The target was a carrier domain-containing protein from Verrucomicrobiota.

Target sequence: MTTPTKGKTETVRRLILATLPEATGDNPPIFGAGAPLDSLGLVNFLADLEYRLTEELGREIVLASDRAMSQGRSPFRDVASLTDYIVELLAE

Starting nanobody, numbered sequentially along the chain: QVQLVESGGGLVQPRGSLRLSCAASGFTVSGAIMSWYRQAPGKEREMVSTIVGSGGVTNYSDSVKGRFTISRDNAKNTVYLHMNSLKPEDTAVYYCNALLEDEVPWGQGTQVTVSS

Predicted complex (target, then binder):
Amino acid sequence: MTTPTKGKTETVRRLILATLPEATGDNPPIFGAGAPLDSLGLVNFLADLEYRLTEELGREIVLASDRAMSQGRSPFRDVASLTDYIVELLAE
Amino acid sequence: QVQLVESGGGLVQPRGSLRLSCAASGFTVSGAIMSWYRQAPGKEREMVSTIVGSGGVTNYSDSVKGRFTISRDNAKNTVYLHMNSLKPEDTAVYYCNALLEDEVPWGQGTQVTVSS
Repeated sequence: MTTPTKGKTETVRRLILATLPEATGDNPPIFGAGAPLDSLGLVNFLADLEYRLTEELGREIVLASDRAMSQGRSPFRDVASLTDYIVELLAE
Repeated sequence: QVQLVESGGGLVQPRGSLRLSCAASGFTVSGAIMSWYRQAPGKEREMVSTIVGSGGVTNYSDSVKGRFTISRDNAKNTVYLHMNSLKPEDTAVYYCNALLEDEVPWGQGTQVTVSS
């Protein structure tokens, strides 16, 4: 029996938005030009989000890892990119 | 054009010291998350150290904490890794990277070999 990916996507998105409450709109930016977080803010946000994910999903989650840095494109630009990255990470 | 160039690697005796440099162009190092990673033969690449933000907040992996120091010279747009008390286990290719808004550029790496 497989867990639906849709349920994990909704959970991950909810946790991201709970961790960045000033985020608004369909695809809020996280880091970069016009985004709410500078580089230090991003580091703190990722630490908080890792904690929430670990608590909710019952497994250790590391977001600022070699895997994230090996994507070529940054997964931390906006909520959609980060959601997709985390869902992909959980499917392994 | 975004580019990172590592230098300063070499052969060093145990308990020796070495300073690596990562020269950046095409972006400002103080606006990025700058990191050193390393990959030893047969092992996965691992984070060594990061420096973040205008204030230069640093972090280190447990394996190098107390022995390595990351620093940054904003005028030269360069990040350094000062490695002290080197051990054979520190033998690896050392890579510099930057987390930017849209991309994660990497340097080509510089070899550090700590002989017995």

All structures were computed rather than measured, as was each judgment that a mutation strengthened, weakened or preserved binding.

L99N, in the binder's CDR3, appeared highly detrimental to predicted binding. The leucine had rested against the target's M69 and F76, whereas the asparagine variant could not be placed reliably. A polar amide was probably a poor partner for these hydrophobic side chains. The starting design remained the running best.

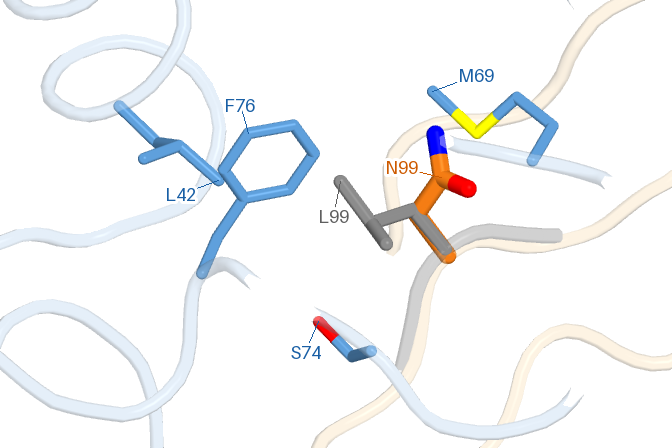
L99N laid onto the earlier pose near target L42, M69, S74 and F76, with the old side chain gray, the new one orange and the target's residues blue. Dashes in these pictures mark polar contacts in a single prediction; the description keeps to bonds found in a majority of the models.

Carrying G31E in CDR1, the binder was predicted to attach about as firmly as the running best. Glycine and glutamate alike only grazed the target's F31 and S39. Elsewhere, target R77 gained a salt bridge with binder E101 and a contact with binder D102, to no clear benefit. The mutation was not kept.

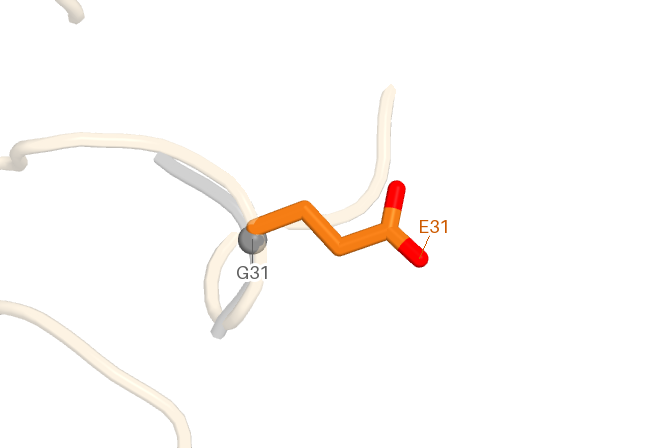
G31E, with no target residue close enough to be drawn.

The S30F variant's modelled engagement with the target faded. This CDR1 serine had only brushed target S39, yet phenylalanine left the pose uncertain. So marginal a contact did not explain the loss, and the serine stayed.

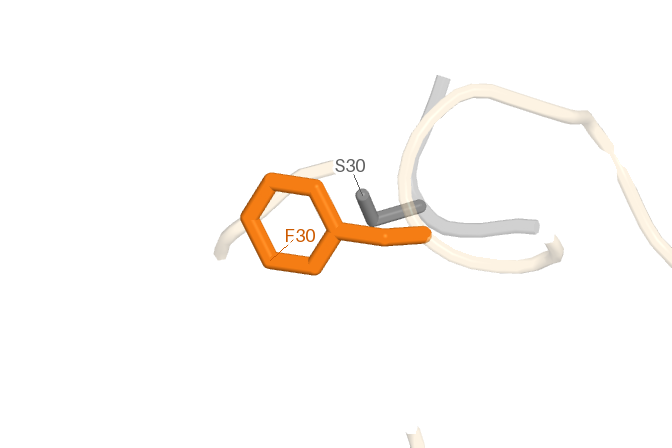
S30F, with no target residue near enough to show.

I33M, also in CDR1, appeared highly beneficial to predicted binding. Isoleucine had lain against S39, L42 and V43 on a target helix, while methionine reached the target's M69 instead. Binder E101 also gained a salt bridge to target R77. A longer, unbranched and more flexible side chain may have fitted this hydrophobic surface more easily. This design became the running best.

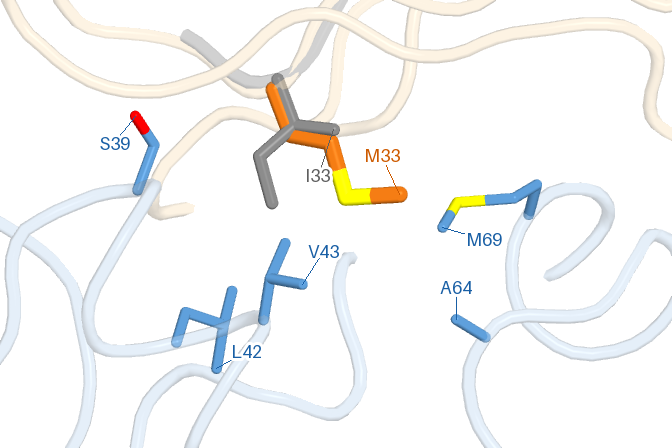
I33M with target S39, L42, V43, A64 and M69.

Carrying V104L in CDR3, the binder was expected to attach less firmly than the running best. Valine had touched target M69 and S74 and shared a backbone hydrogen bond with target G72. Leucine lost that bond but extended its contacts to target Q71 and R73. Binder N97 also met target M69, while binder R45 lost its hydrogen bond to target S70. The added contact apparently did not repay the lost bonds in this design, and valine was retained.

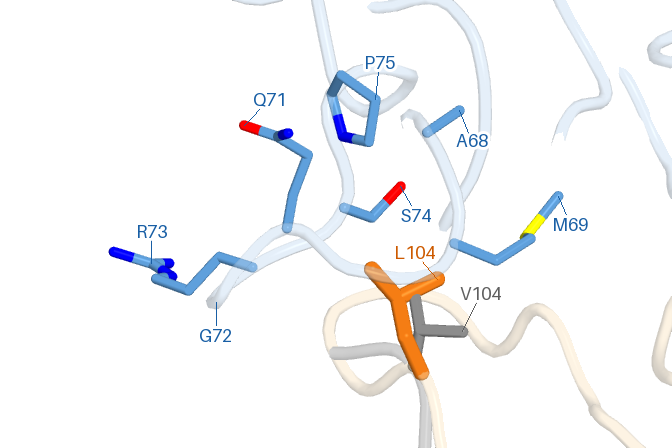
V104L with target M69 and the Q71 to P75 loop.

The L99V variant's modelled engagement intensified. In the running best, the leucine had contacted target L42, M69 and F76. Valine kept the latter two and exchanged L42 for F31, while binder M33 settled against target V43. A smaller side chain that was still hydrophobic, unlike asparagine, may have let the surfaces fit together better. The running best now carried I33M+L99V.

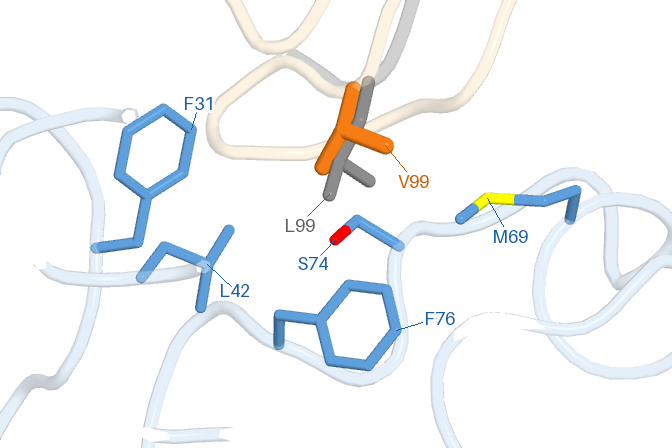
L99V with target F31, L42, M69, S74 and F76.

M33G appeared severely detrimental to predicted binding. Glycine removed the side chain that had leaned on target V43, and no dependable pose emerged. The change probably left a gap in the hydrophobic interface, so methionine stayed.

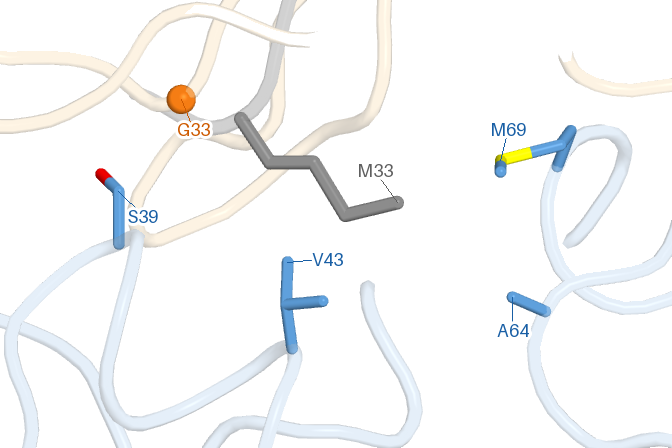
M33G with target S39, V43, A64 and M69.

Carrying E103D in CDR3, the binder was predicted to hold the target less firmly. Glutamate had skimmed target G72, R73 and S74, and the shorter aspartate skimmed only G72 and S74. Reach toward the positively charged R73 may have mattered, although such faint contacts offered little evidence. The mutation was dropped.

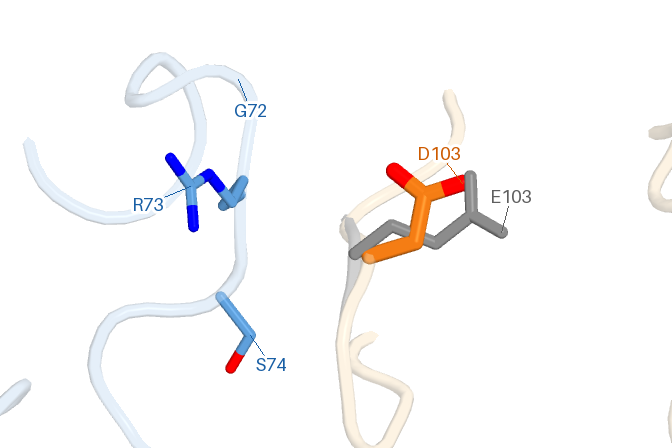
E103D with target G72, R73 and S74.

The V52T variant's modelled engagement fell sharply. This CDR2 valine had nestled against the target's S39, L40 and V43, but with threonine the binder had no reliable placement. Threonine has nearly the same shape, with a hydroxyl in place of a methyl group, so the site probably disfavored polarity. Valine remained.

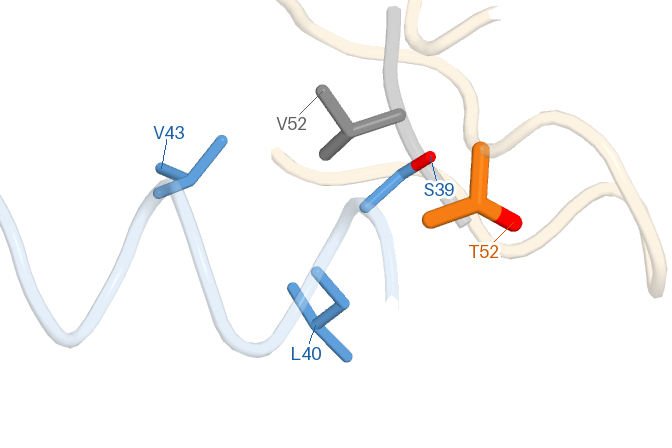
V52T with target S39, L40 and V43.

N97K, in CDR3, appeared strongly detrimental to predicted binding. Asparagine had sat just within reach of target M69, and the lysine variant gave no trustworthy pose. A long, charged side chain may have been hard to accommodate beside that methionine. The running best was unchanged.

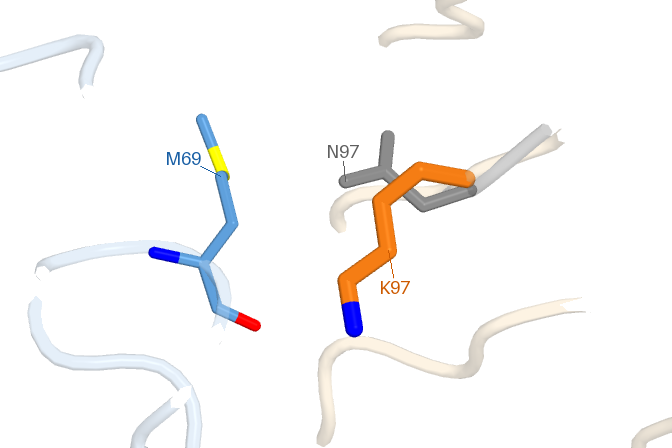
N97K laid onto the earlier pose beside target M69.

Carrying G31A, the binder was expected to attach with roughly equal firmness. Alanine made the same glancing contacts with target F31 and S39 as glycine, so its methyl group seemed to add little. It was not adopted.

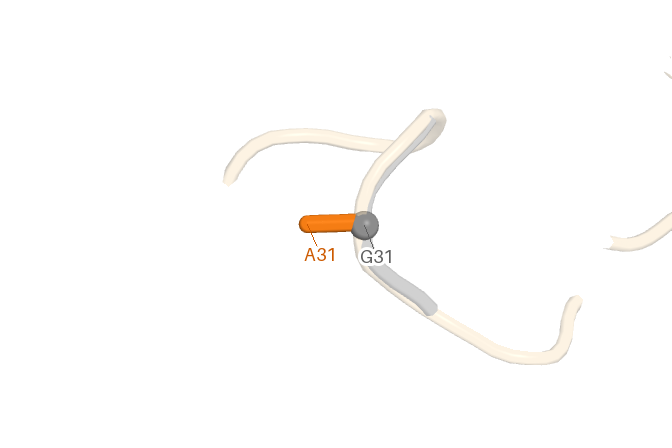
G31A, with no target residue within drawing distance.

The M33V variant's modelled engagement weakened. Valine kept methionine's contact with target V43 and added S39, but there were losses elsewhere. Binder A32 gave up a backbone hydrogen bond to target S39, binder Y37 left target D66, and binder V99 left target F31. The short, branched side chain may have shifted how the binder sat, and methionine was kept.

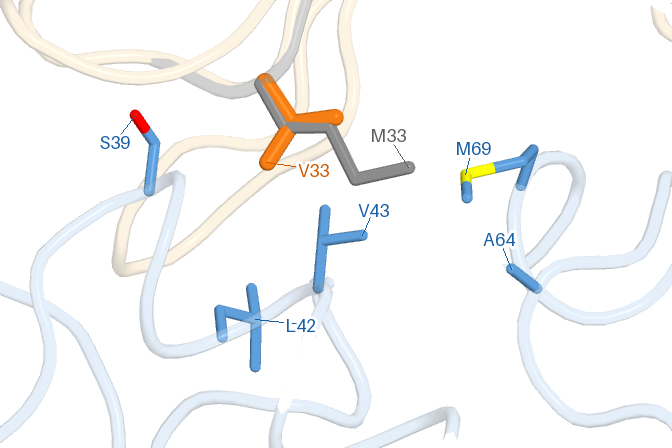
M33V with target S39, L42, V43, A64 and M69.

V52I appeared highly detrimental to predicted binding. Where valine had fitted against target S39, L40 and V43, isoleucine yielded no convincing pose despite being only one carbon larger. Together with the threonine result, this suggested a site sensitive to size as well as polarity. Valine again stayed.

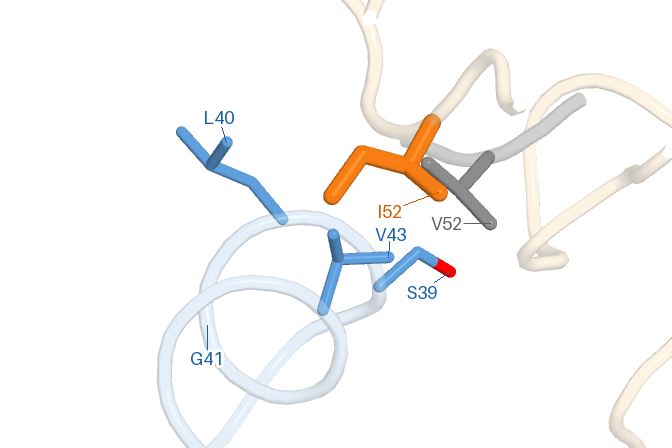
V52I with target S39, L40, G41 and V43.

Carrying V104L, this time added to I33M+L99V, the binder was predicted to attach more firmly. As before, leucine traded the backbone bond to target G72 for contacts with Q71 and R73, and binder N97 met target M69. Now, however, binder D102 also formed a salt bridge with target R73, and binder Y37 reached target S65. Binder R45 lost its close contact with target D66 and its hydrogen bond to S70, and binder E101 eased away from target R77. Only L99V distinguished this design from the earlier V104L design, so leucine's value seemed to depend on position 99. The running best became I33M+L99V+V104L.

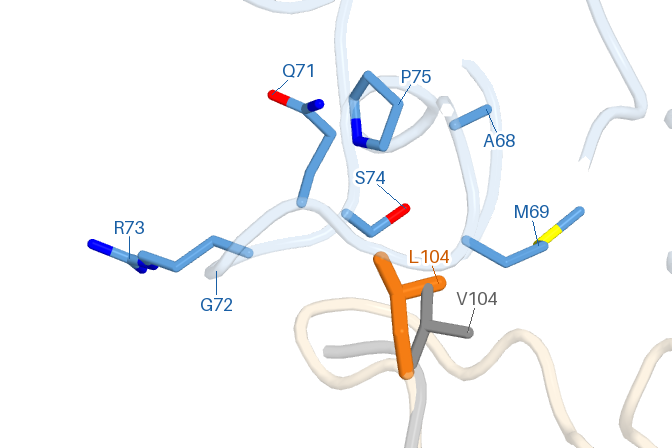
V104L on the I33M+L99V background, with target M69 and the Q71 to P75 loop.

The E101G variant's modelled engagement remained about steady. The CDR3 glutamate had touched target G32 and hydrogen-bonded to the backbone of target A33. Glycine instead made a backbone hydrogen bond to target S74, while binder R45 and D102 drew closer to target D66 and R73, respectively. These gains may have offset the missing side chain, but the mutation was not carried forward.

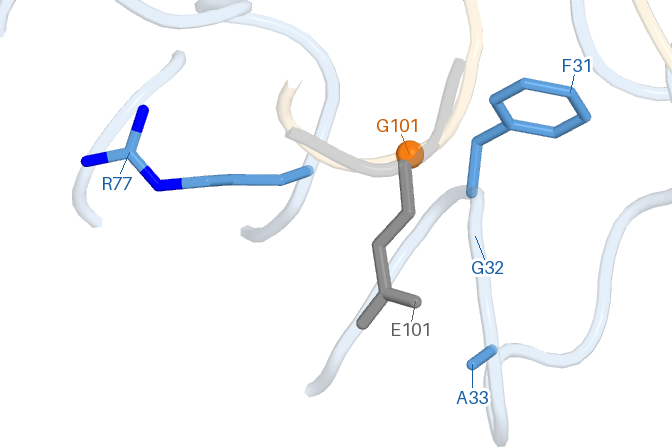
E101G with target F31, G32, A33 and R77.

G31K appeared inconsequential for predicted binding and was not kept. Lysine, like glycine, made only fleeting contact with target F31 and S39. With negative, small neutral and positive replacements all tolerated, this position probably lay at the rim of the interface.

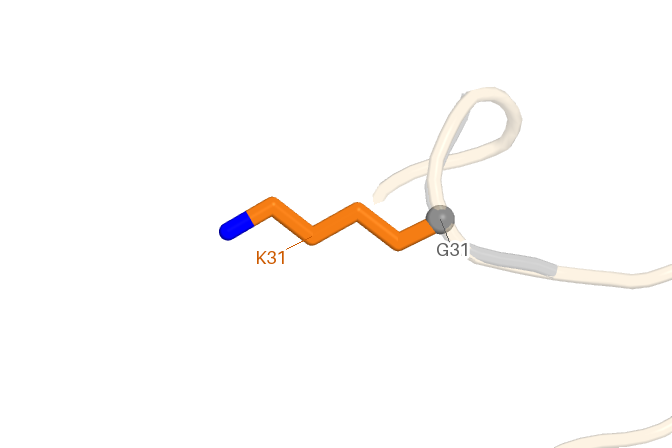
G31K, with no target residue close enough to appear.

Carrying M33I, which restored the starting residue, the binder was expected to attach far less firmly. Isoleucine touched target S39 and L42 as well as V43, and binder E101 regained contact with target R77. However, binder A32 lost its backbone bond to target S39, binder V99 left target F31, and binder L104 left target R73. As with valine, a branch near the backbone seemed to add local contacts at the expense of the wider fit. The running best held.

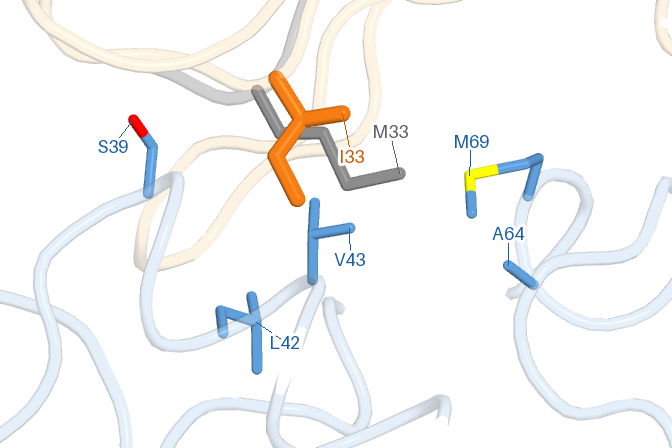
M33I with target S39, L42, V43, A64 and M69.

The M33T variant's modelled engagement dropped steeply. Methionine's contact with target V43 gave way to a complex with no well-defined pose. Threonine combined a short, branched shape with a hydroxyl that probably suited the hydrophobic surface poorly, and it was discarded.

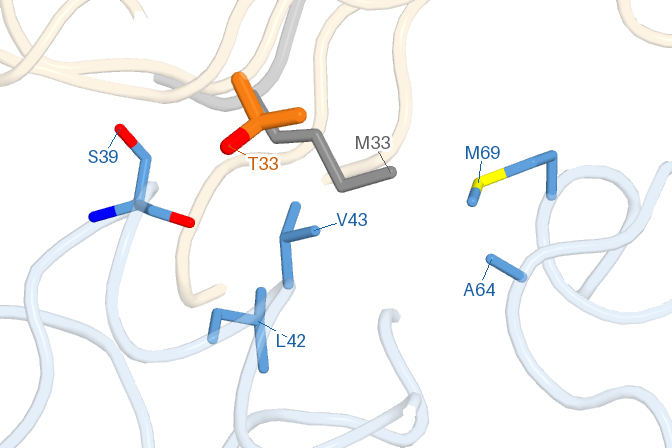
M33T laid onto the earlier pose near target S39, L42, V43, A64 and M69.

E101F appeared detrimental to predicted binding. Phenylalanine kept the contact with target G32 but lost the hydrogen bond to target A33. Binder R45 and D102 drew closer to target D66 and R73, as they had with glycine, but binder A32 lost its backbone bond to target S39. Since glycine had been tolerated, the bulky ring was a likelier cause than the missing glutamate. The mutation was not kept.

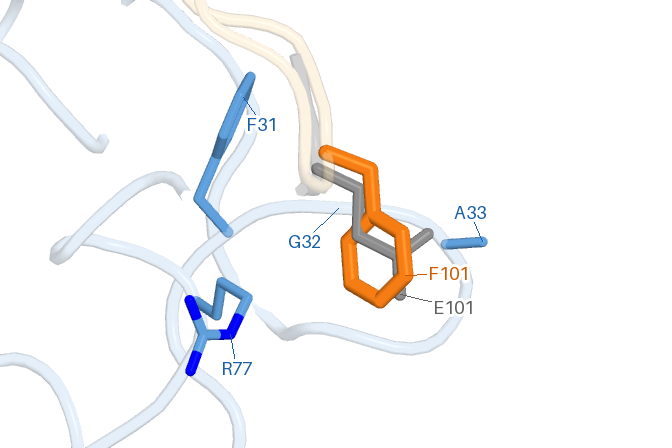
E101F with target F31, G32, A33 and R77.

The best design overall carried I33M+L99V+V104L. It had a confidently modelled interface and was predicted to bind far better than the starting nanobody.

Final sequence: QVQLVESGGGLVQPRGSLRLSCAASGFTVSGAMMSWYRQAPGKEREMVSTIVGSGGVTNYSDSVKGRFTISRDNAKNTVYLHMNSLKPEDTAVYYCNAVLEDELPWGQGTQVTVSS

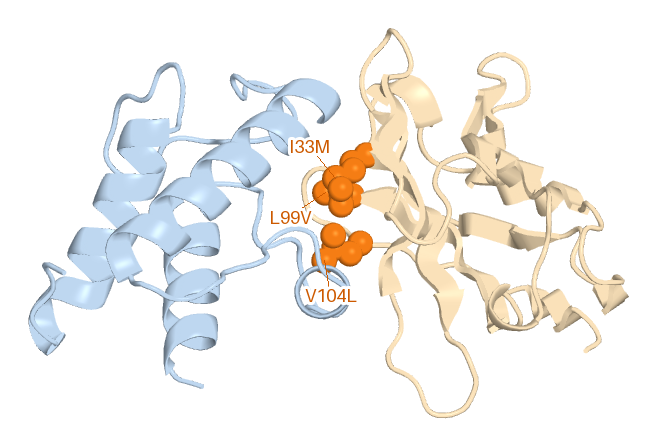
The whole final complex, with the target pale blue, the binder pale orange and the side chains that differ from the start as orange spheres.

For this target, the predictions favored closely fitted hydrophobic side chains on two neighboring patches. Against the target helix bearing S39, L40 and V43, they favored valine at binder position 52 and a long, unbranched methionine at 33. Around target M69, they favored a compact valine at 99, which also reached target F31 and F76, and leucine at 104, though only alongside V99. Binder Y37, N97 and W106 completed the contacts with M69.

Polar contacts surrounded these patches. Binder R45 paired with target D66, binder D102 paired with target R73 and R77, and binder A32 and G53 made backbone hydrogen bonds to target S39. Binder R45, D102, A32 and G53 were never mutated, so their importance rested on the modelled structure alone. Binder position 31 accepted every replacement tried, and 101 accepted glycine.

The predictions argued against polar side chains at binder positions 33, 52 and 99, glycine or a branch near the backbone at 33, extra bulk at 52, phenylalanine at 30 or 101, lysine at 97, and shortening the glutamate at 103.